The surface this binder covers lies on a SAM domain-containing protein from Patellogastropoda, the true limpets. It consists of a helix near the end of the target's chain, where leucine and tyrosine lie among positively charged side chains, together with the residues leading into that helix. The binder is a helical minibinder of 90 residues. All structures here are models, and every effect on binding is a prediction made by scoring them, with nothing measured.

The target sequence, possibly one domain of the protein, is: MNTNVAKADRKANIPDCLYWSCEEVADWIEELGFSKYRDCFLNNFIDGKKLITVTSSALPNMGVSDFTHIKIITAAVRELLDIPLEDSLEFSCYRNPRLLYLQLKSKTGYTYDHMTYNAFKIQNARFLKP

The starting binder is: SGFAKRLFKEFLKLVKDNVREIREKERLLEELEKDPEKNEEEIRRVRRQLIELRFQLMELLHAGAAIFKKMGARAFHDEAMKLIEKYQNQ

Structure prediction before any mutation:
């Protein structure tokens, strides 16, 4: 490992995976033990810059429906992107309050149509991460 | 329908708010990088925040697309897909 370029390494905090090609991402998925999803990632053109789009809500749309596999893959993506795992439920709706709010509005329809995002945040503040 | 339209307006407001936060953090990062030796820890923190905000944006966009597809709101689904394309390269 290159350890002698501390000043130059300020840009090295950018994860190397952001520069990966689609094939390199596909190789990485295979190395994780998910060779059956290699074509899934290739066909969706997932390169390193698009790894951030590989979420628990996106993976089923790509053909990955196994919940255990989704949890493993999304955790591995966040580790590569240097996103800390701060909660026991990595993809809890509480980590993305805008997503949770949109889902709530879509499910409750006319019953709670008047709820605003600010009201939602206040009601759920103890479960939300700013 | 009226509900689908109101939901789409809410969806767009959430997307714009998420993007606004991303842009604010990008400007902060640009300023911090003018003195990287002094600001090293803050730069790392802001970079992590940007990754999280972009992750959240893509989650929101995909959820919106799925919701409008399930509702049969083809025009709103198509708009959500355009937003996915727009932001996935940022």
């Amino acid at each position: 490992m290159n350890t002698n370029v501390a000043k130059a390494d300020r840009k090295a905090n950018i994860p190397d995976c952001l520069y990966w090609s689609c094939e390199e991402v596909a190789d990485w998925i295979e190395e994780l033990g998910f060779s059956k999803y290699r074509d899934c990632f290739l066909n969706n053109f997932i390169d390193g810059k698009k790894l951030i789009t590989v979420t628990s809500s996106a993976l089923p749309n790509m053909g990955v429906s196994d919940f255990t596999h989704i949890k493993i893959i999304t955790a591995a993506v966040r580790e590569l992107l240097d996103i800390p795992l701060e909660d026991s439920l990595e993809f809890s709706c509480y980590r993305n309050p805008r997503l949770l709010y949109l889902q709530l509005k879509s499910k409750t329809g006319y019953t709670y149509d008047h709820m605003t995002y600010n009201a939602f945040k206040i009601q759920n503040a103890r479960f939300l991460k700013p | 329908s009226g509900f689908a339209k109101r939901l789409f307006k809410e969806f767009l407001k959430l997307v714009k708010d998420n993007v606004r936060e991303i842009r604010e953090k990008e400007r902060l990062l640009e300023e911090l990088e003018k003195d990287p030796e002094k600001n090293e820890e803050e730069i790392r923190r802001v970079r992590r925040q940007l990754i999280e905000l972009r992750f959240q944006l893509m989650e929101l966009l995909h959820a919106g697309a799925a919701i409008f597809k399930k509702m049969g709101a083809r025009a709103f689904h198509d708009e959500a897909m355009k937003l996915i394309e727009k932001y996935q390269n940022q």

At the outset, the binder's Leu7, Phe11, Leu14, Leu60 and Ile67 gather around the target's Leu102, while its Asp17 and Glu21 form salt bridges with the target's Arg98. Each trial makes one or more swaps in the template, meaning the best design so far, and is judged against it.

What does E59V do in the binder's second helix? The calculation favors it, and it becomes the template. Glu59 donates its place to a small hydrophobic side chain, trading a hydrogen bond with the target's Asn96 for contact with Ile83. The binder also repositions, bringing its Glu52 against the target's Ile14 and its Phe55 against Pro15 and Leu18. The gain may owe as much to this new seating as to valine itself.

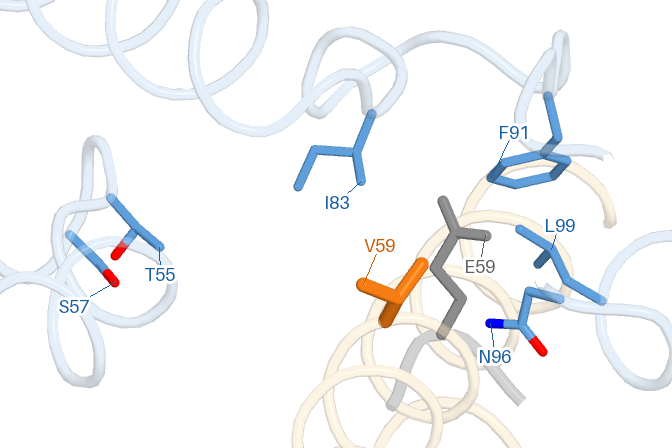
E59V near the target's Ile83, Asn96 and Leu99, with the old side chain gray, the new one orange and target residues blue. These views use one predicted model apiece and draw its polar contacts as dashes; a bond that most other predictions lack is treated as absent in the text.

How does F55Y, which adds a hydroxyl to that phenylalanine, fare? It is superior by the score and is carried forward. The ring keeps the target's Pro15 and Leu18, adds Ile14, and now hydrogen bonds to the backbone of Leu81. The binder's His62 also gains a hydrogen bond to the target's Arg78. Tyrosine probably suits this spot because it can cover nonpolar surface while satisfying a backbone group.

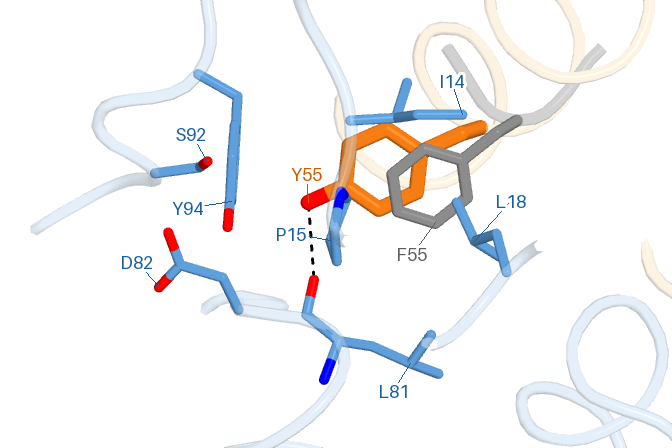
F55Y among the target's Ile14, Pro15, Leu18 and Leu81.

What about Q88R, in the third helix? This swap is disfavored by the calculation. Gln88 grazes the target's Ile52 and Thr53, whereas arginine finds no lasting partner, and the binder's His62 loses its bond to Arg78. So light a contact hardly explains the drop, though positive charge may be unwelcome here.

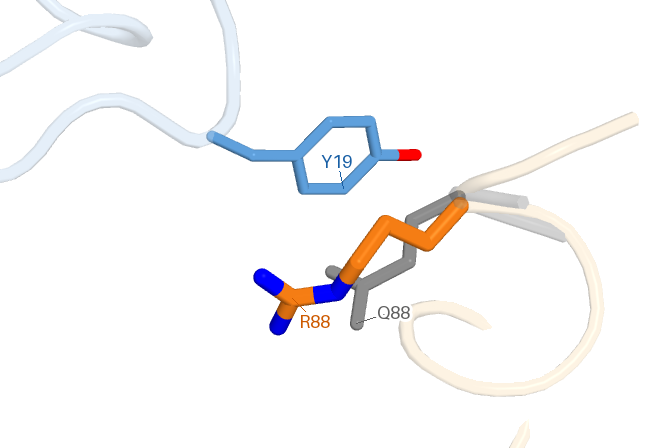
Q88R with the target's Tyr19, the old binder superimposed on the new pose.

Does R48Q, in the second helix, change the picture? The score is essentially level, and the template stays. Arg48 only brushes the target's Tyr19, while glutamine rests against it and forms a hydrogen bond. However, the binder's Ile51 loses the target's Ile14 and Tyr19, so gain and loss may cancel.

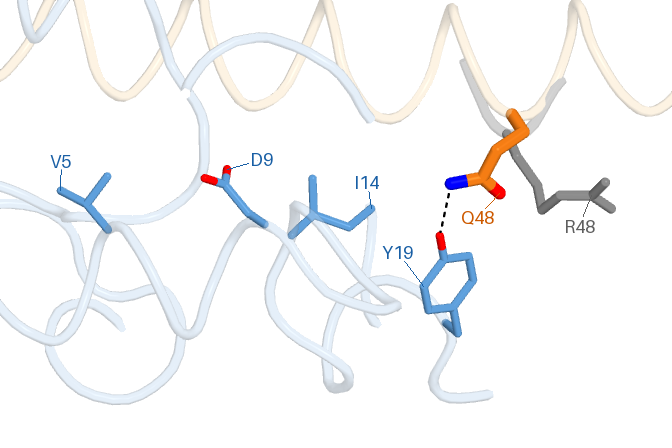
R48Q beside the target's Tyr19, Ile14 and Asp9.

What happens with V59D+Q88R? The pair is far inferior by the score. Like the valine before it, Asp59 only skims the target's Asn96 and Leu99, and Arg88 again has no partner. The binder moves, and its Ile51 leaves the target's Ile14, Tyr19 and Lys49. An unpaired carboxylate could be costly, but Q88R is unfavorable alone, so the blame cannot be pinned on aspartate.

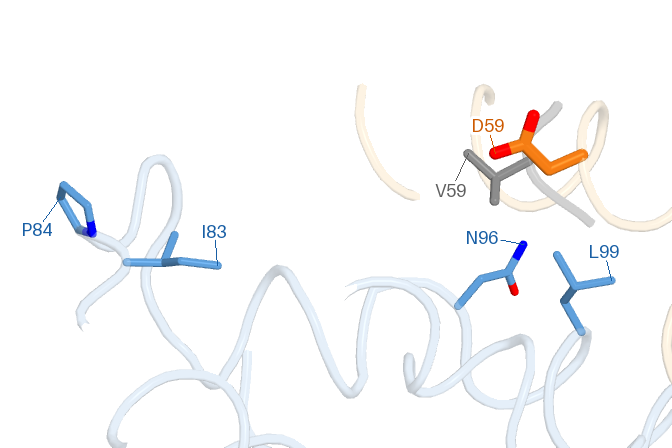
V59D near the target's Ile83, Pro84, Asn96 and Leu99.

How does the binder respond to F3P+R48P? The calculation disfavors the combination. Phe3 lies against the target's Ser106 and Gly109, and proline gives up both. Pro48 reaches the target's Lys11 and Ala12, while the binder's Ile51 loses Tyr19. The missing ring could matter, as could proline's inability to donate a helical backbone hydrogen bond; this trial cannot separate the two swaps.

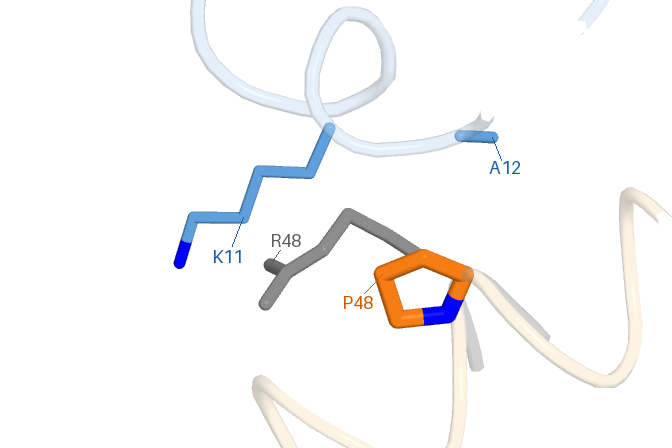
R48P beside the target's Lys11 and Ala12, the old binder superimposed on the new pose.

And E52T+Y55H, about one helical turn apart? Together they are strongly disfavored. Glu52 hydrogen bonds to the target's Asn13 and touches Ile14, but threonine holds neither. His55 merely grazes the target's Leu18 and Leu81, without tyrosine's backbone bond, and the binder slides into another position. Both replacements are shorter and plausibly fail to reach their partners.

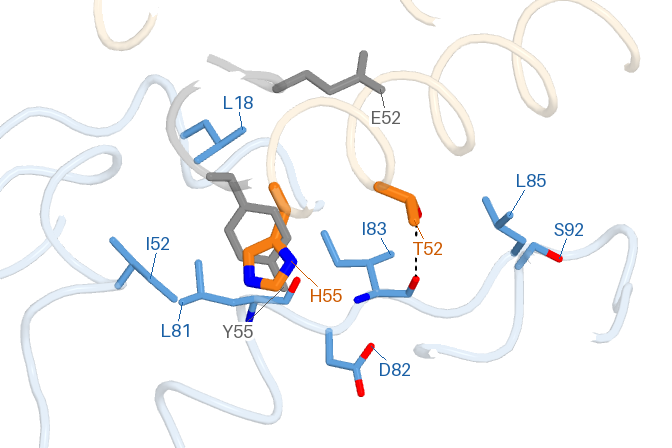
E52T+Y55H with the target's Leu18, Leu81, Asp82 and Ile83.

What comes of shortening a polar side chain with Q56S? The result is inferior by the score. Gln56 lies against the target's Asn96 and hydrogen bonds to the backbone of Arg95. Serine retains only the bond from the binder's own backbone to Asn96, which suggests that glutamine's reach is what counts.

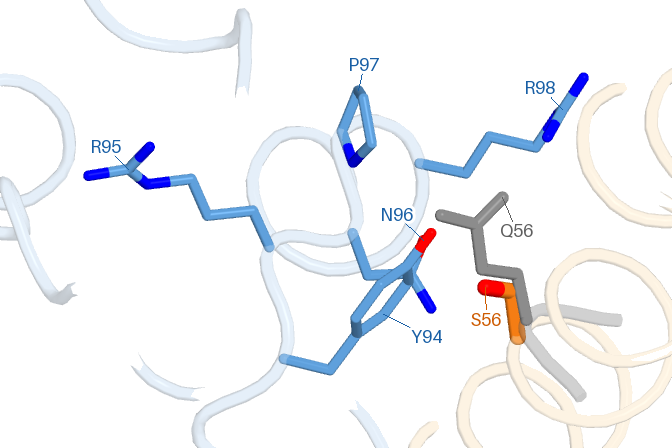
Q56S beside the target's Arg95, Asn96 and Pro97.

Where does L7Q, in the first helix, leave the design? The calculation sees little difference, and the swap is not kept. Glutamine loses leucine's contact with the target's Leu102 but keeps Lys105 and Ser106, and the binder's Arg48 settles against Tyr19. Position 7 seems to border the hydrophobic patch, where a polar side chain is tolerable.

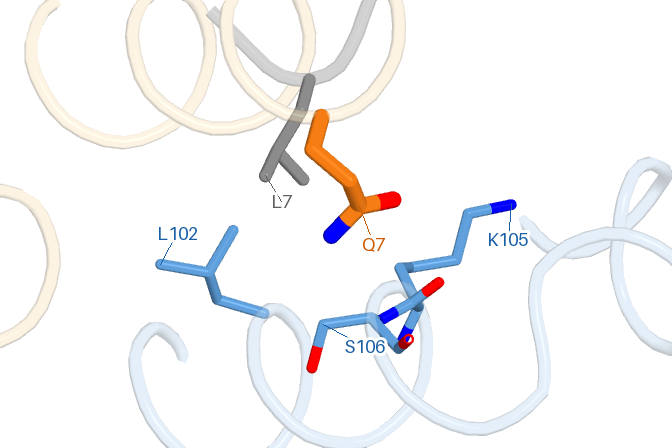
L7Q facing the target's Leu102, Lys105 and Ser106.

What of L14M, which exchanges one hydrophobic residue for another? It is disfavored by the calculation. Methionine touches the same target residues as leucine: Arg98, Tyr101, Leu102 and Tyr117. Farther along the helix, though, the binder's Leu7 loses Leu102 and Ser106, and its Phe3 moves from Ser106 to Lys105, Tyr110 and Asp113. Branched leucine may seat this helix better than flexible methionine does.

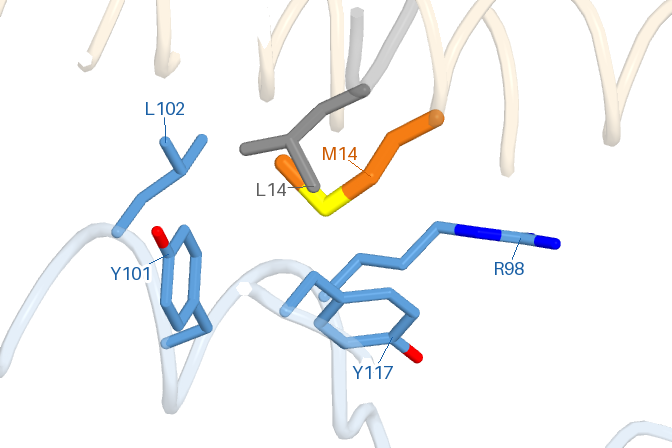
L14M surrounded by the target's Arg98, Tyr101, Leu102 and Tyr117.

How do the swaps E26Q+L50I+V59D work out together? The set is superior by the score and becomes the template. Positions 26 and 50 have no persistent target contact before or after. Asp59, in place of a loosely touching valine, now hydrogen bonds to the target's Thr55 and Ser57, including the latter's backbone, and meets Leu99. The binder settles differently: its Glu52 forms a salt bridge with the target's Arg78, its Arg54 meets Ile52, and its Ile51 leaves Ile14, Tyr19 and Lys49 for Ile83.

Aspartate thus has hydrogen-bond partners that it lacks in V59D+Q88R. Its value appears to depend on its surroundings, and no swap in this set can take sole credit.

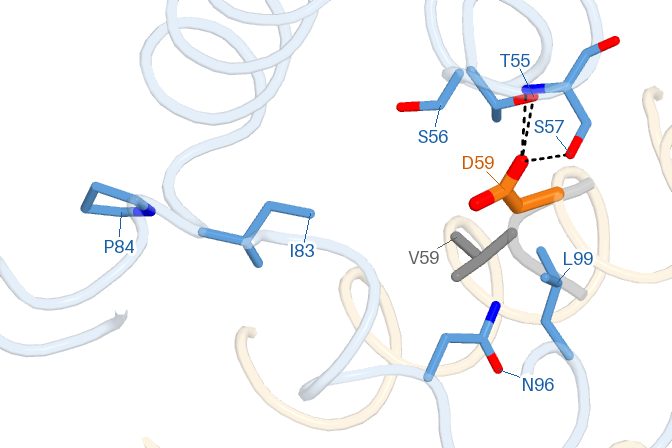
V59D with the target's Thr55, Ser56, Ser57 and Leu99.

What does K16R+E21D+Q88R do to this template? It is far inferior by the score. Position 16 stays clear of the target, and Asp21 preserves glutamate's salt bridge to the target's Arg98. Arg88 forfeits glutamine's contact with the target's Thr53. As the binder shifts, its Asp17 loses Arg98, its Glu52 loses Arg78, and its Tyr55 loses a hydrogen bond to the backbone of Val54. Q88R is a suspect, but the shorter acid at 21 could also contribute.

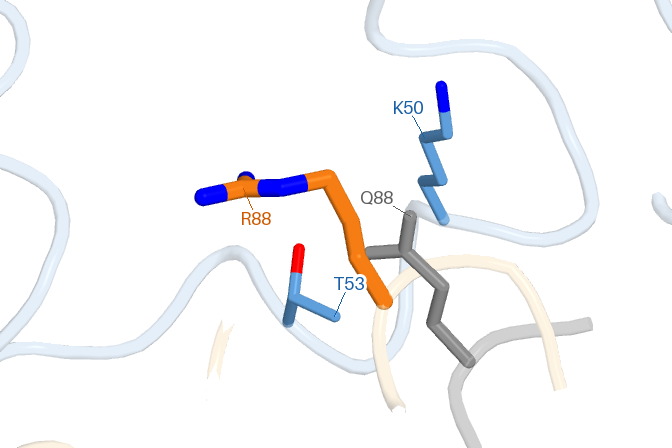
Q88R near the target's Lys50 and Thr53.

Does K69R, later in the second helix, make a difference? The calculation disfavors it. Lys69 has no regular partner, while arginine gains a hydrogen bond to the target's Asn61. The contacts do not explain the decline, a reminder that an added bond need not improve a design.

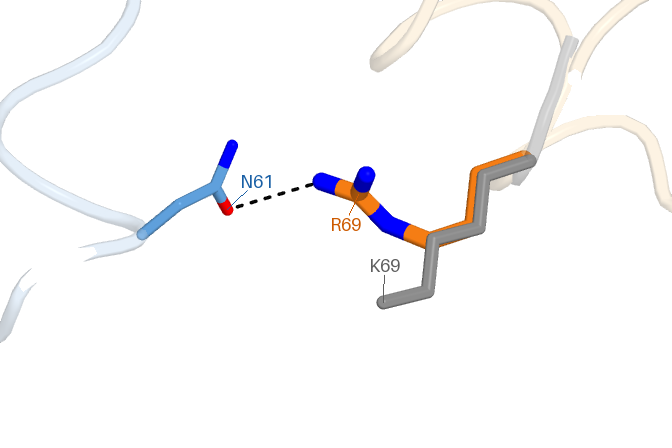
K69R beside the target's Asn61.

What follows from E52V? This single swap is heavily disfavored. Glu52 forms salt bridges with the target's Arg78 and Arg95 and touches Ile83, whereas valine meets only Phe91. The binder is displaced, its Ile51, Arg54 and Tyr55 all lose contacts, and a new salt bridge from its Arg6 to the target's Asp113 does not compensate. As with threonine earlier, a short branched residue seems unable to replace glutamate's long polar reach.

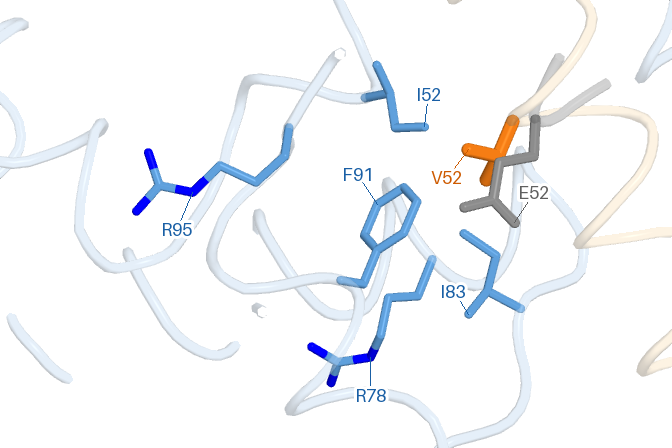
E52V among the target's Arg78, Ile83, Phe91 and Arg95.

How does K13R+E21D+Q88R compare with the template? By the score it is greatly inferior. Position 13 makes no sustained contact, Asp21 still pairs with the target's Arg98, and Arg88 loses Thr53. In the altered pose the binder's Asp17 again lets go of Arg98, and its Ile51 leaves Ile83. The resemblance to K16R+E21D+Q88R points toward the shared swaps without distinguishing between them.

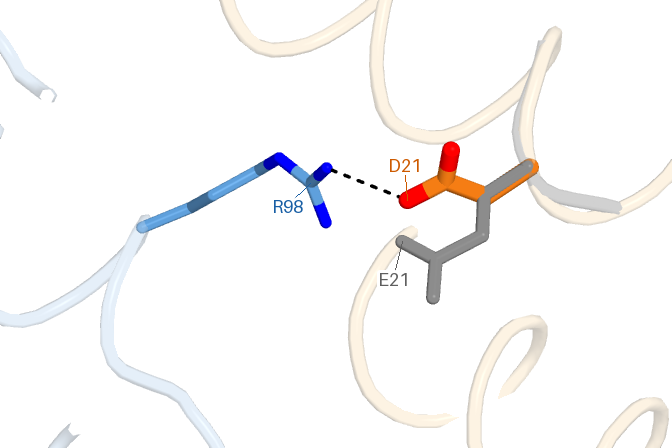
E21D beside the target's Arg98, the old binder superimposed on the new pose.

What is the effect of E10I, in the first helix? The calculation disfavors it by a wide margin. Isoleucine touches the target's Tyr101 and Lys105 but cannot make glutamate's hydrogen bond to Tyr101. The binder moves, breaking the salt bridges from its Asp17 to Arg98 and its Glu52 to Arg78. The bond to tyrosine may help hold the whole binder in register.

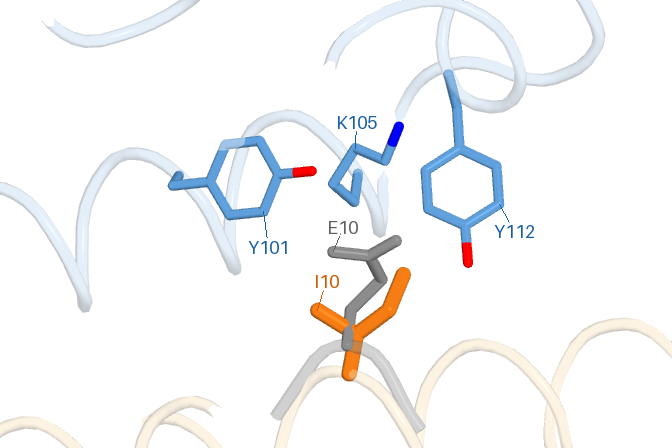
E10I with the target's Tyr101, Lys105 and Tyr112.

What about K13R+E33L, both in the first helix? The pair is favored by the calculation and is adopted. Neither position holds a contact with the target before or after. Elsewhere, the binder's Phe3 gains the target's Gly109 and its Arg6 pairs with Asp113, while its Glu10 loses Lys105. Those changes also appear with K13R+E21D+Q88R, so they do not explain the gain, which is presumably indirect.

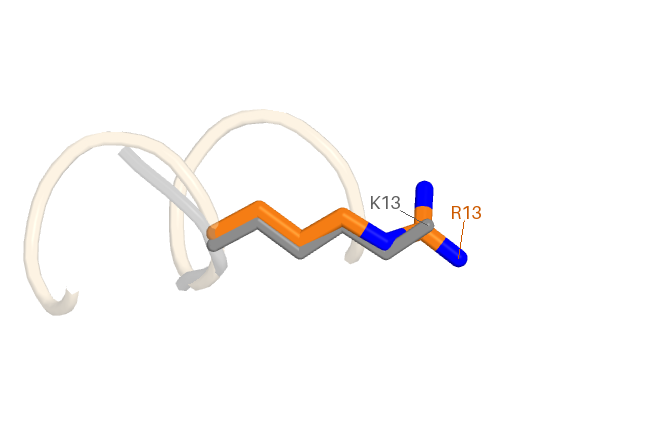
K13R, with no target residue near enough to be drawn.

That design is the best overall, carrying K13R+E26Q+E33L+L50I+F55Y+E59D relative to the start. It is far superior to the starting binder by the score, and its interface is predicted with confidence.

Its sequence is: SGFAKRLFKEFLRLVKDNVREIREKQRLLEELLKDPEKNEEEIRRVRRQIIELRYQLMDLLHAGAAIFKKMGARAFHDEAMKLIEKYQNQ

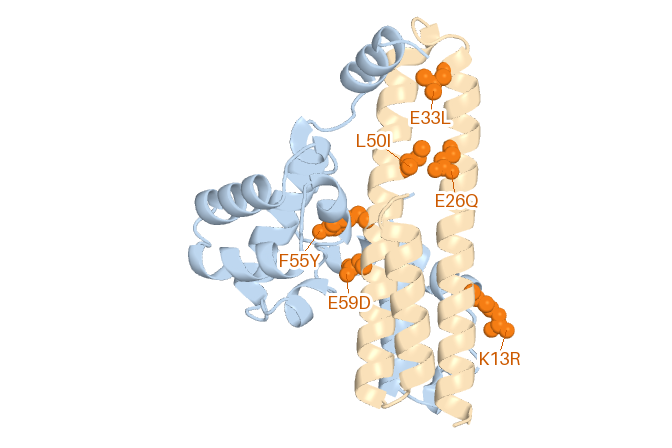
The final complex, with the target pale blue, the binder pale orange and side chains that differ from the start as orange spheres.

The predictions favor a binder that covers the target's Leu102 with hydrophobic side chains and surrounds that patch with well-placed polar ones. In the first helix, this means leucine rather than methionine at 14, glutamate at 10 for the target's Tyr101, and acids at 17 and 21 for its Arg98. The binder's Phe11, Leu60 and Ile67 complete the patch, though no trial tests them, and position 7 accepts glutamine.

In the second helix, the favored residues are glutamate at 52 for the target's Arg78 and glutamine at 56 for the backbone of Arg95. Tyrosine at 55 lies among the target's Ile52, Val77, Leu81 and Ile83 in the final model, and bonds to the backbone of Val54. Aspartate at 59 appears useful when it can engage the target's Thr55 and Ser57.

The calculations argue against replacing Glu10 or Glu52 with branched uncharged residues, shortening Gln56, or putting arginine at 69 or 88. Prolines at 3 and 48, histidine at 55 and aspartate at 21 also warrant caution, though each is tried only alongside other swaps.